The starting design is an antibody Fv modelled against a JAB domain-containing protein from Sphingobium, with its CDR-H3 lying along a target strand and its light-chain loops reaching the neighbouring surface. Every structure and every effect on binding described here is computed, not measured.

Target: MVAGMRNPASLQLLVLDDEWRPLHRLHADHDWRRTMDALLRWDSRWLAIEQRRTGGLLPHWADIRLTRVLSKRLRPMEIGLADHVIHSGQGRFSFREAGLL

Starting design: VH: EVQLVQSGAEVKKPGSSVKVSCKASGGIFRNLYISWVRQAPGQGLEWMGVIVPFFDAINYAQKFQGRVTITADESTSTAYMELSSLRSEDTAVYYCARVDLSSGSTEALEYWGQGTLVTVSS VL: NFMLTQPHSVSESPGKTVTISCTRSSGSIYFSTIQWYQQRPGSAPTTVIYDNNKRLSGVPDRFSGSIDSSSNSASLTISGLKTEDEADYYCQSFDYRSKEKVFGGGTKLTVL

Folding the sequences together gives this model.
């Protein structure tokens, strides 16, 4: 199903180089297949999730599940999930800084 | 009003342990990200570890792994840092610092306690 | 792990502008934001800048932060220097491999 059907959250994937610098930014709610094709074409080893919403910074069950599912899906491709970051207002929540990743 | 009030100064002998408390007021304790940072006399800041009560998540700096224990008591809104096997180089001011994850950022340590001087001497 | 290198000291006259640098020794500065803390003698640190360039509530707008990805560095800029700005300043980032917050060595700002 189209990822853009989520509540006010906006989800993007950052394709990173080996120094975790952003190479490409993908909007995950458009086409997961296109996202996977881009990852394979660029031979990148790192990905990050960026998410923006109005409902606060603390992860919900769905956010935690997204992180876990994507991590497991990426592992066979030898792609690491560097972080999952939630933005709300001027704040940000980092899964890795909070010990969830 | 947000406050972090730490326990008083301590003098300890080498080989012993110290447990510093940090009582948080303002906001909901469960939503806090609480770090411990120390500063030896005349030196810079050194991160020791973090507790995030909402997720029961705890992480320690590698340097202190095995010697530091960070805990929290929600009923008293208090976090604790215990450092064991004390050495003279552990003499420092120990700070707790926090951010409220419902409104603030995980990267920022928005409010700091007053610090607790721990002196380790023989 | 990486280090954050800051100048040991900087000085400038009241009313002028000073820039304090913070250079990451290895690994990407991307995804690890830079925070800046101010510490006056005998006091606990206070947060000035978080997330590279955002001021904490109550911090004057003469404090600004920036990041330069090509040099893998960050800067704290203080314009319109006041004597009350005299303090130690620390940058801080996060080491995603070790999952630790990392502080720079600190910079003593003197306002002459």
């Amino acid at each position: 199903m189209v990822a853009g059907m989520r509540n006010p959250a906006s989800l993007q994937l950052l394709v990173l180089d080996d120094e975790w610098r952003p190479l490409h930014r993908l909007h995950a709610d458009h086409d997961w297949r296109r996202t996977m094709d881009a990852l394979l074409r660029w031979d990148s080893r790192w990905l990050a999730i960026e998410q923006r919403r109005t409902g606060g910074l603390l992860p919900h069950w769905a956010d935690i599940r997204l992180t876990r599912v994507l991590s497991k899906r990426l592992r066979p491709m030898e792609i690491g999930l560097a972080d999952h970051v939630i933005h709300s207002g001027q704040g940000r929540f980092s899964f890795r800084e909070a010990g969830l990743l | 009003e947000v406050q972090l009030v730490q326990s008083g100064a301590e003098v300890k002998k080498p080989g012993s342990s110290v447990k510093v408390s940090c009582k948080a007021s303002g906001g909901i304790f469960r939503n806090l990200y609480i770090s411990w940072v120390r500063q030896a006399p005349g030196q810079g800041l050194e991160w020791m570890g973090v507790i995030v009560p909402f997720f029961d998540a705890i992480n320690y700096a590698q340097k202190f792994q095995g010697r530091v224990t960070i805990t929290a008591d929600e009923s008293t809104s208090t976090a604790y840092m215990e450092l064991s096997s004390l050495r003279s180089e552990d003499t420092a001011v120990y700070y707790c610092a926090r951010v409220d994850l419902s409104s603030g950022s995980t990267e920022a340590l928005e409010y700091w306690g007053q610090g607790t001087l721990v002196t380790v001497s023989s | 792990n990486f280090m954050l290198t800051q100048p040991h000291s900087v000085s400038e006259s009241p009313g002028k502008t000073v820039t304090i640098s913070c250079t990451r020794s290895s690994g990407s500065i991307y995804f690890s934001t830079i925070q800046w803390y101010q510490q006056r003698p005998g006091s606990a640190p206070t947060t000035v800048i978080y997330d590279n360039n955002k001021r904490l509530s109550g911090v004057p707008d003469r404090f600004s932060g920036s990041i330069d990805s090509s040099s893998n560095s960050a800067s704290l800029t203080i314009s319109g220097l006041k004597t009350e700005d005299e303090a130690d300043y620390y940058c801080q980032s996060f080491d995603y491999r070790s999952k630790e917050k990392v502080f720079g060595g600190g910079t003593k700002l003197t306002v002459l």

Numbering is sequential along each chain. Heavy-chain S105, T106 and E107 meet the target segment from R92 to E97, while heavy-chain F54, F55 and L101 cover a hydrophobic patch formed by target L58, P59, F93 and L100. CDR-L1 rests on target E19 to P22, and CDR-L3 mainly on target W20, R96 and E97. Each trial is compared with the template, the best design so far.

Trial 1 changes light-chain F to H at position 31 and Y to F at position 50. F31 lies against target W20, and Y50 hydrogen-bonds to the target Q90 backbone. Predicted affinity decreases. The complex cannot be modelled reliably, so weaker packing and the missing hydroxyl are only possible causes.

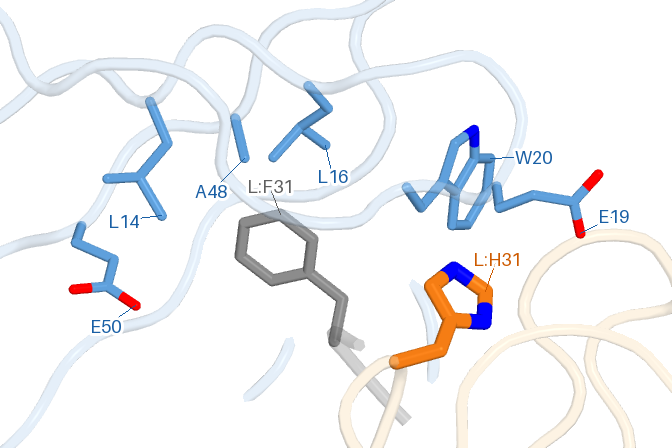
Light-chain F to H at position 31, with the old side chain gray, the new one orange and target residues, including E19 and W20, blue. Only one of the repeated predictions is pictured each time, with dashes for its possible hydrogen bonds; only those that persist from model to model count as bonds in the text.

Trial 2 combines heavy-chain F to W at position 55 with light-chain Y to V at position 96. F55 contacts target P59, F93 and L100; Y96 contacts target W20 and R96 and hydrogen-bonds to D83. The pair ranks worse. No dependable structure emerges to show which mutation is responsible.

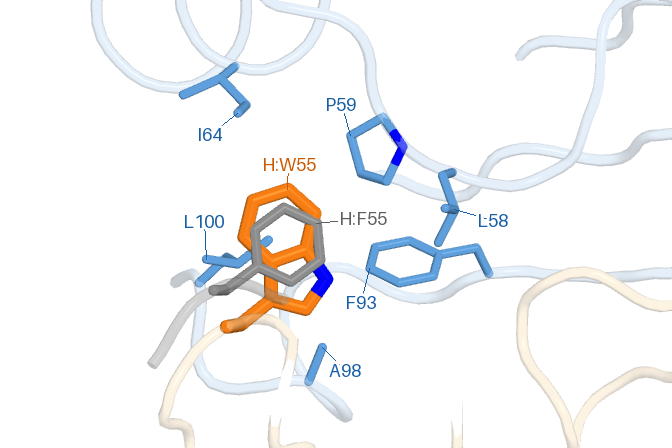
Heavy-chain F to W at position 55, near target P59, F93 and L100.

Trial 3 changes heavy-chain E to S at position 107. The glutamate forms a salt bridge with target R92, and its backbone hydrogen-bonds to target E97. The predicted gain is large, and this variant becomes the template. Serine hydrogen-bonds to both residues, probably suiting their opposite charges without placing another carboxylate beside E97.

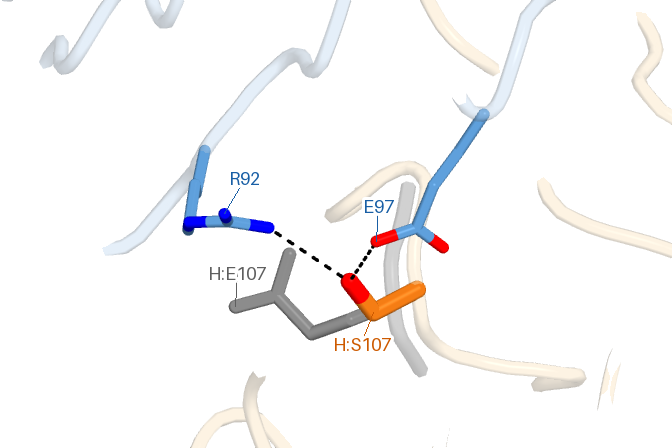
Heavy-chain E to S at position 107, with target R92 and E97.

Trial 4 changes heavy-chain T to L at position 106. Threonine hydrogen-bonds to the target backbone at R92 and S94 and nestles against S94, E97 and A98. Predicted affinity decreases sharply. Leucine keeps the backbone pairing with R92 and reaches target F93, but the other hydrogen bonds disappear, as does that of heavy-chain S105. Its shape may fit poorly this close to the strand.

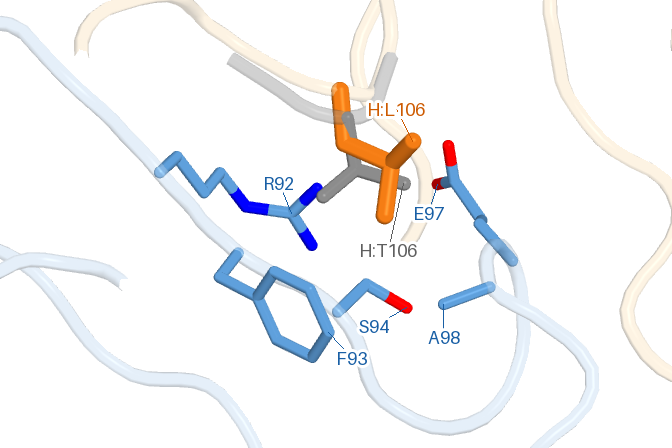
Heavy-chain T to L at position 106, with target R92, F93 and S94.

Trial 5 changes heavy-chain Y to N at position 33, where tyrosine only grazes target E97 and A98. The ranking is essentially unchanged. Asparagine makes no persistent contact, suggesting that the ring contributes little.

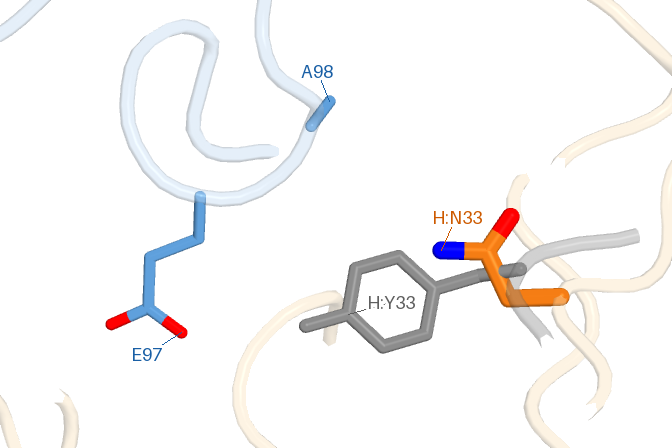
Heavy-chain Y to N at position 33, near target E97 and A98.

Trial 6 changes heavy-chain Y to M at position 33 and S to N at position 102. Y33 skims target E97 and A98, while S102 touches target L58. The pair is expected to enhance affinity, and both mutations enter the template. Methionine remains marginal, whereas N102 contacts target G56 and L58 and hydrogen-bonds to the backbone of L57 and L58. An amide engaging this loop is a plausible explanation, although neither mutation is tested alone.

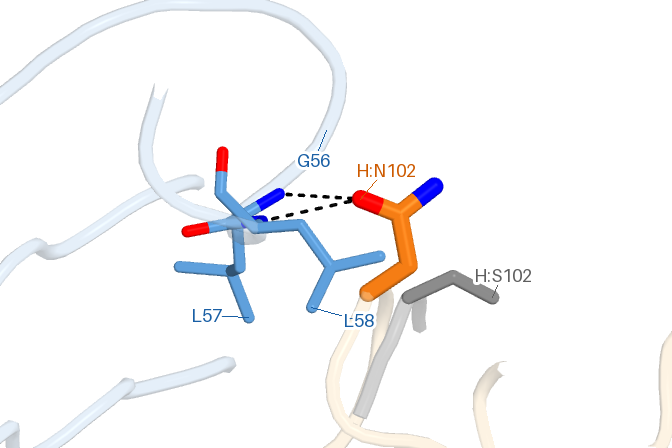
Heavy-chain S to N at position 102, with target G56, L57 and L58.

Trial 7 changes light-chain S to K at position 28. Serine touches target E19 and hydrogen-bonds to its backbone. Predicted affinity holds about level. Lysine rests against E19 without that bond or a salt bridge, so its charge apparently adds little.

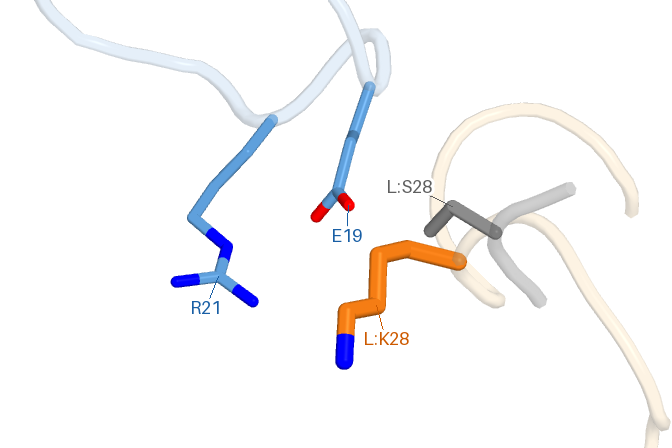
Light-chain S to K at position 28, near target E19 and R21.

Trial 8 pairs heavy-chain T to I at position 106 with light-chain F to Y at position 94. T106 bonds to the backbone of target R92 and S94, and F94 contacts target E97. The variant ranks alongside the template. Tyrosine keeps the E97 contact, and isoleucine makes the same contacts as leucine, but heavy-chain S105 retains its hydrogen bond. Threonine's β-branched shape, which isoleucine shares, may matter more than its hydroxyl, though compensation by Y94 is possible.

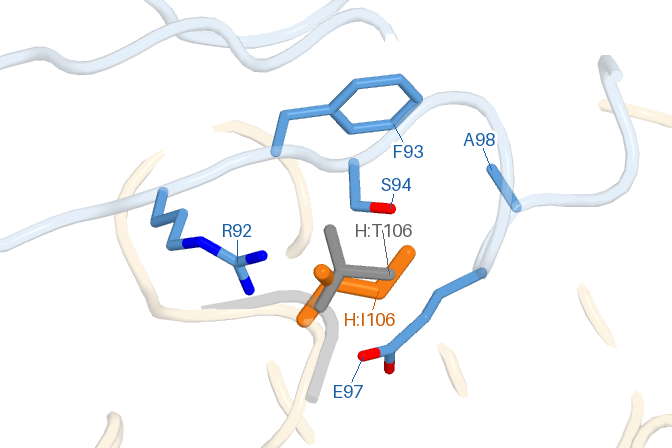
Heavy-chain T to I at position 106, with target R92, S94 and E97.

Trial 9 combines heavy-chain L to H at position 101, which contacts target F93, with light-chain S to Y at position 28, which bonds to target E19. A predicted loss follows. Histidine touches target L58 and F93, and tyrosine spreads over target W20, R21 and P22, while heavy-chain G104 loses a backbone hydrogen bond to target R92. Disturbance of CDR-H3 may outweigh the added packing, but the mutations' effects cannot be separated.

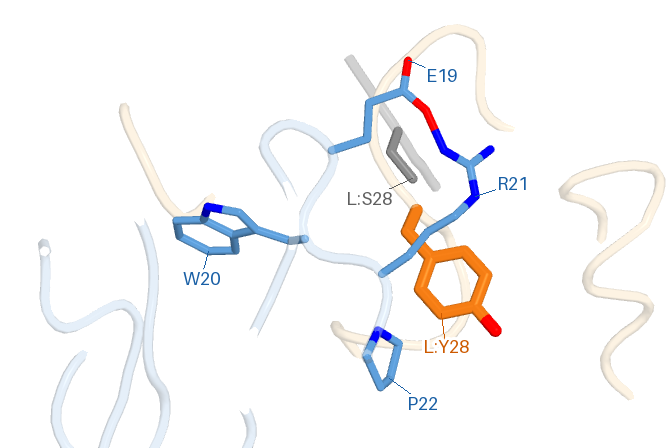
Light-chain S to Y at position 28, beside target E19 to P22.

Trial 10 changes heavy-chain T to K at position 106, replacing the residue seated against target S94, E97 and A98. This is expected to reduce affinity greatly. No reliable binding geometry is obtained; a long, charged side chain without β-branching presumably fits this site badly.

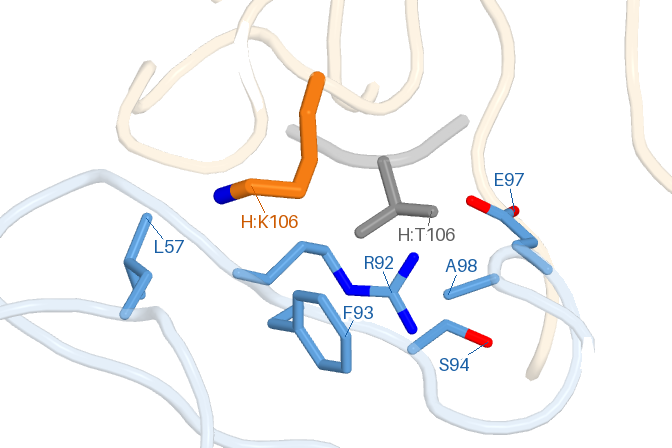
Heavy-chain T to K at position 106, near target R92, S94 and E97.

Trial 11 changes light-chain S to T at position 28, the serine bonded to target E19. Predicted affinity scarcely moves. Threonine contacts target R21 instead, suggesting that the E19 bond is dispensable.

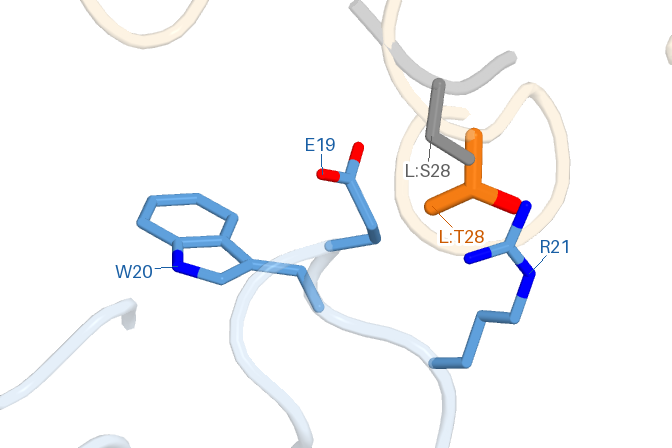
Light-chain S to T at position 28, with target E19, W20 and R21.

Trial 12 changes heavy-chain G to L at position 104, where glycine pairs backbone to backbone with target R92. The variant ranks worse. Leucine loses that bond and only brushes target L57 and R92, and heavy-chain N31 and F54 lose contact with target L58. The loop probably needs glycine's small size or flexibility to approach the strand.

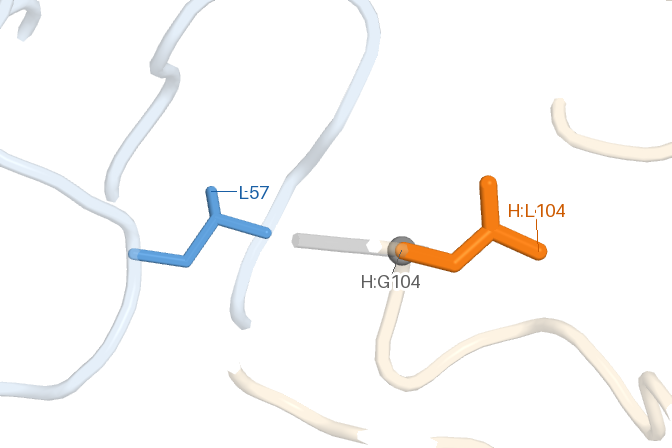
Heavy-chain G to L at position 104, near target L57.

Trial 13 changes light-chain S to I at position 28, removing the hydroxyl beside target E19. There is no clear predicted gain or loss. Isoleucine makes only glancing contact with target E19 and R21, consistent with a permissive position.

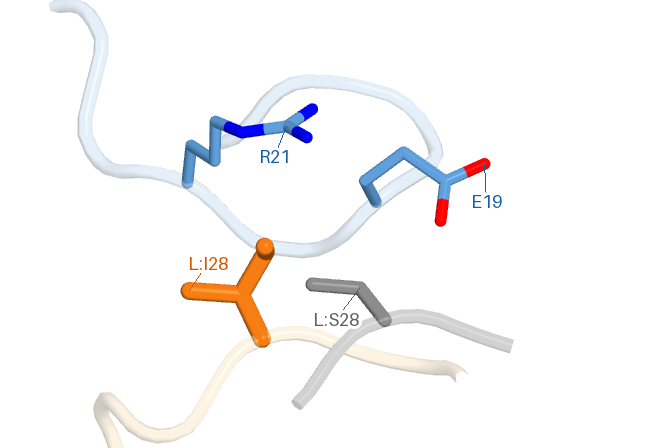
Light-chain S to I at position 28, with target E19 and R21.

Trial 14 changes heavy-chain L to N at position 101, where leucine leans on target F93. Predicted affinity stays similar. Asparagine preserves the contact, so a hydrophobic side chain seems unnecessary here.

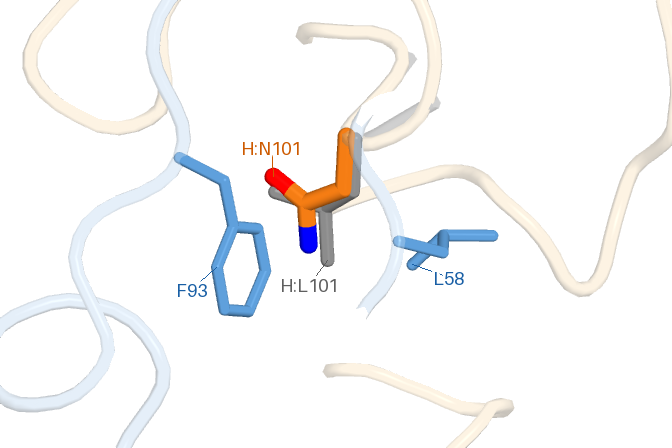
Heavy-chain L to N at position 101, with target L58 and F93.

Trial 15 changes light-chain D to R at position 51 and F to H at position 94. D51 forms a salt bridge with target R92, and F94 lies against target E97. The predicted loss is large. Histidine keeps the E97 contact, while arginine bonds to the target Q90 backbone but brings positive charge next to R92. Repulsion replacing attraction is the likely cause, although histidine may contribute.

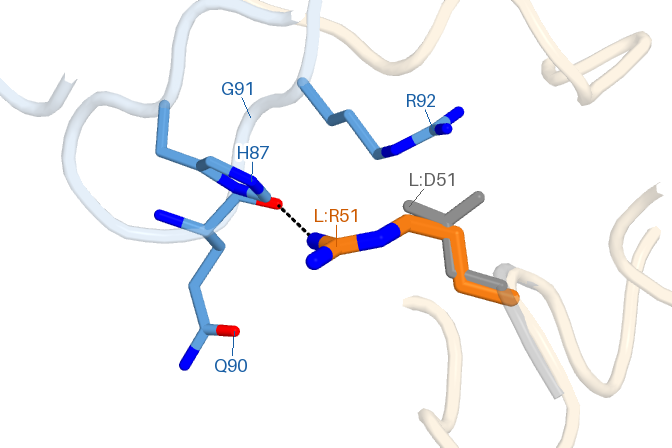
Light-chain D to R at position 51, with target Q90 and R92.

Trial 16 changes heavy-chain A to K at position 57, where alanine just reaches target A98. Predicted affinity increases, and the mutation joins the template. Lysine only skirts target A98, G99 and L100, so direct contacts do not explain the gain. Its charge might complement the C-terminal end of the target helix at A98.

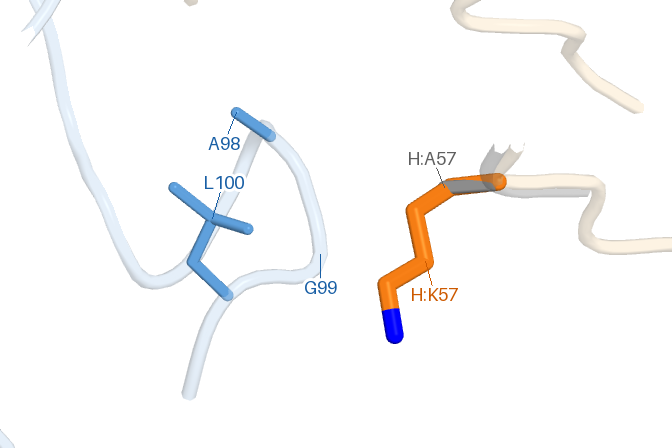
Heavy-chain A to K at position 57, near target A98, G99 and L100.

Trial 17 changes light-chain Y to I at position 96, where the ring rests on target W20 and R96. The two designs rank about equally. Isoleucine keeps both contacts, adds target A82 and hydrogen-bonds through its backbone to target R96, so aliphatic packing appears adequate.

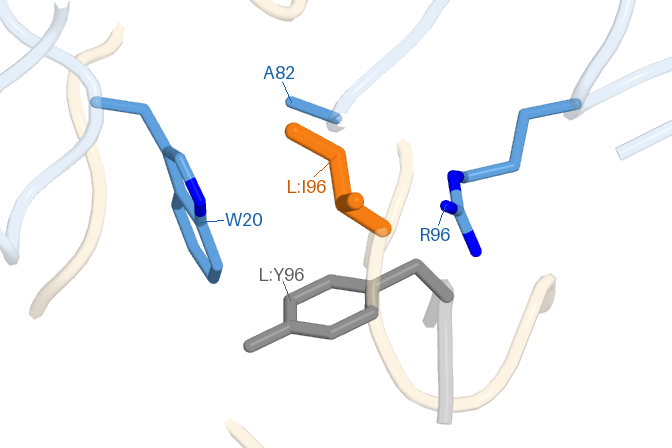
Light-chain Y to I at position 96, with target W20, A82 and R96.

Trial 18 combines heavy-chain F to L at position 54 with light-chain F to N at position 94. The rings contact target L58 and E97, respectively. Predicted affinity is little changed. Each replacement keeps its partner, suggesting that neither contact requires an aromatic ring.

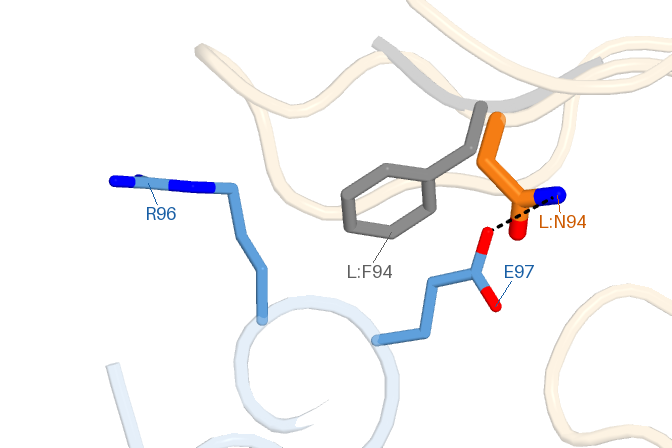
Light-chain F to N at position 94, near target R96 and E97.

The best design overall comes from trial 16 and ranks far better than the start. It carries heavy-chain Y to M at position 33, A to K at position 57, S to N at position 102 and E to S at position 107, and its interface is modelled with confidence.

Final design: VH: EVQLVQSGAEVKKPGSSVKVSCKASGGIFRNLMISWVRQAPGQGLEWMGVIVPFFDKINYAQKFQGRVTITADESTSTAYMELSSLRSEDTAVYYCARVDLNSGSTSALEYWGQGTLVTVSS VL: NFMLTQPHSVSESPGKTVTISCTRSSGSIYFSTIQWYQQRPGSAPTTVIYDNNKRLSGVPDRFSGSIDSSSNSASLTISGLKTEDEADYYCQSFDYRSKEKVFGGGTKLTVL

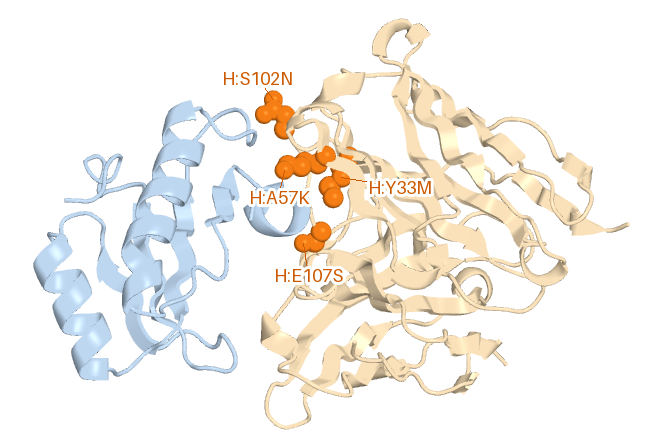
The whole final complex, with the target pale blue, the binder pale orange and side chains that differ from the start as orange spheres.

Against this target, the predictions favor a CDR-H3 that follows the R92 to S94 strand closely: glycine at heavy-chain position 104, a β-branched residue at 106, and a small, neutral hydrogen-bonding residue at 107 between target R92 and E97. They also favor heavy-chain N102 against the target L57 loop, tested only with M33, and heavy-chain K57 at the rim. Around this core, the best design keeps light-chain D51 opposite target R92, heavy-chain F55 on the hydrophobic patch, light-chain F31 on target W20 and light-chain Y50 at target Q90, although the evidence for each comes from paired mutations. Light-chain positions 28, 94 and 96 and heavy-chain positions 54 and 101 accept some substitutions without predicted benefit. The changes to avoid are bulk at heavy-chain position 104, leucine or lysine at 106 and, probably, positive charge facing target R92.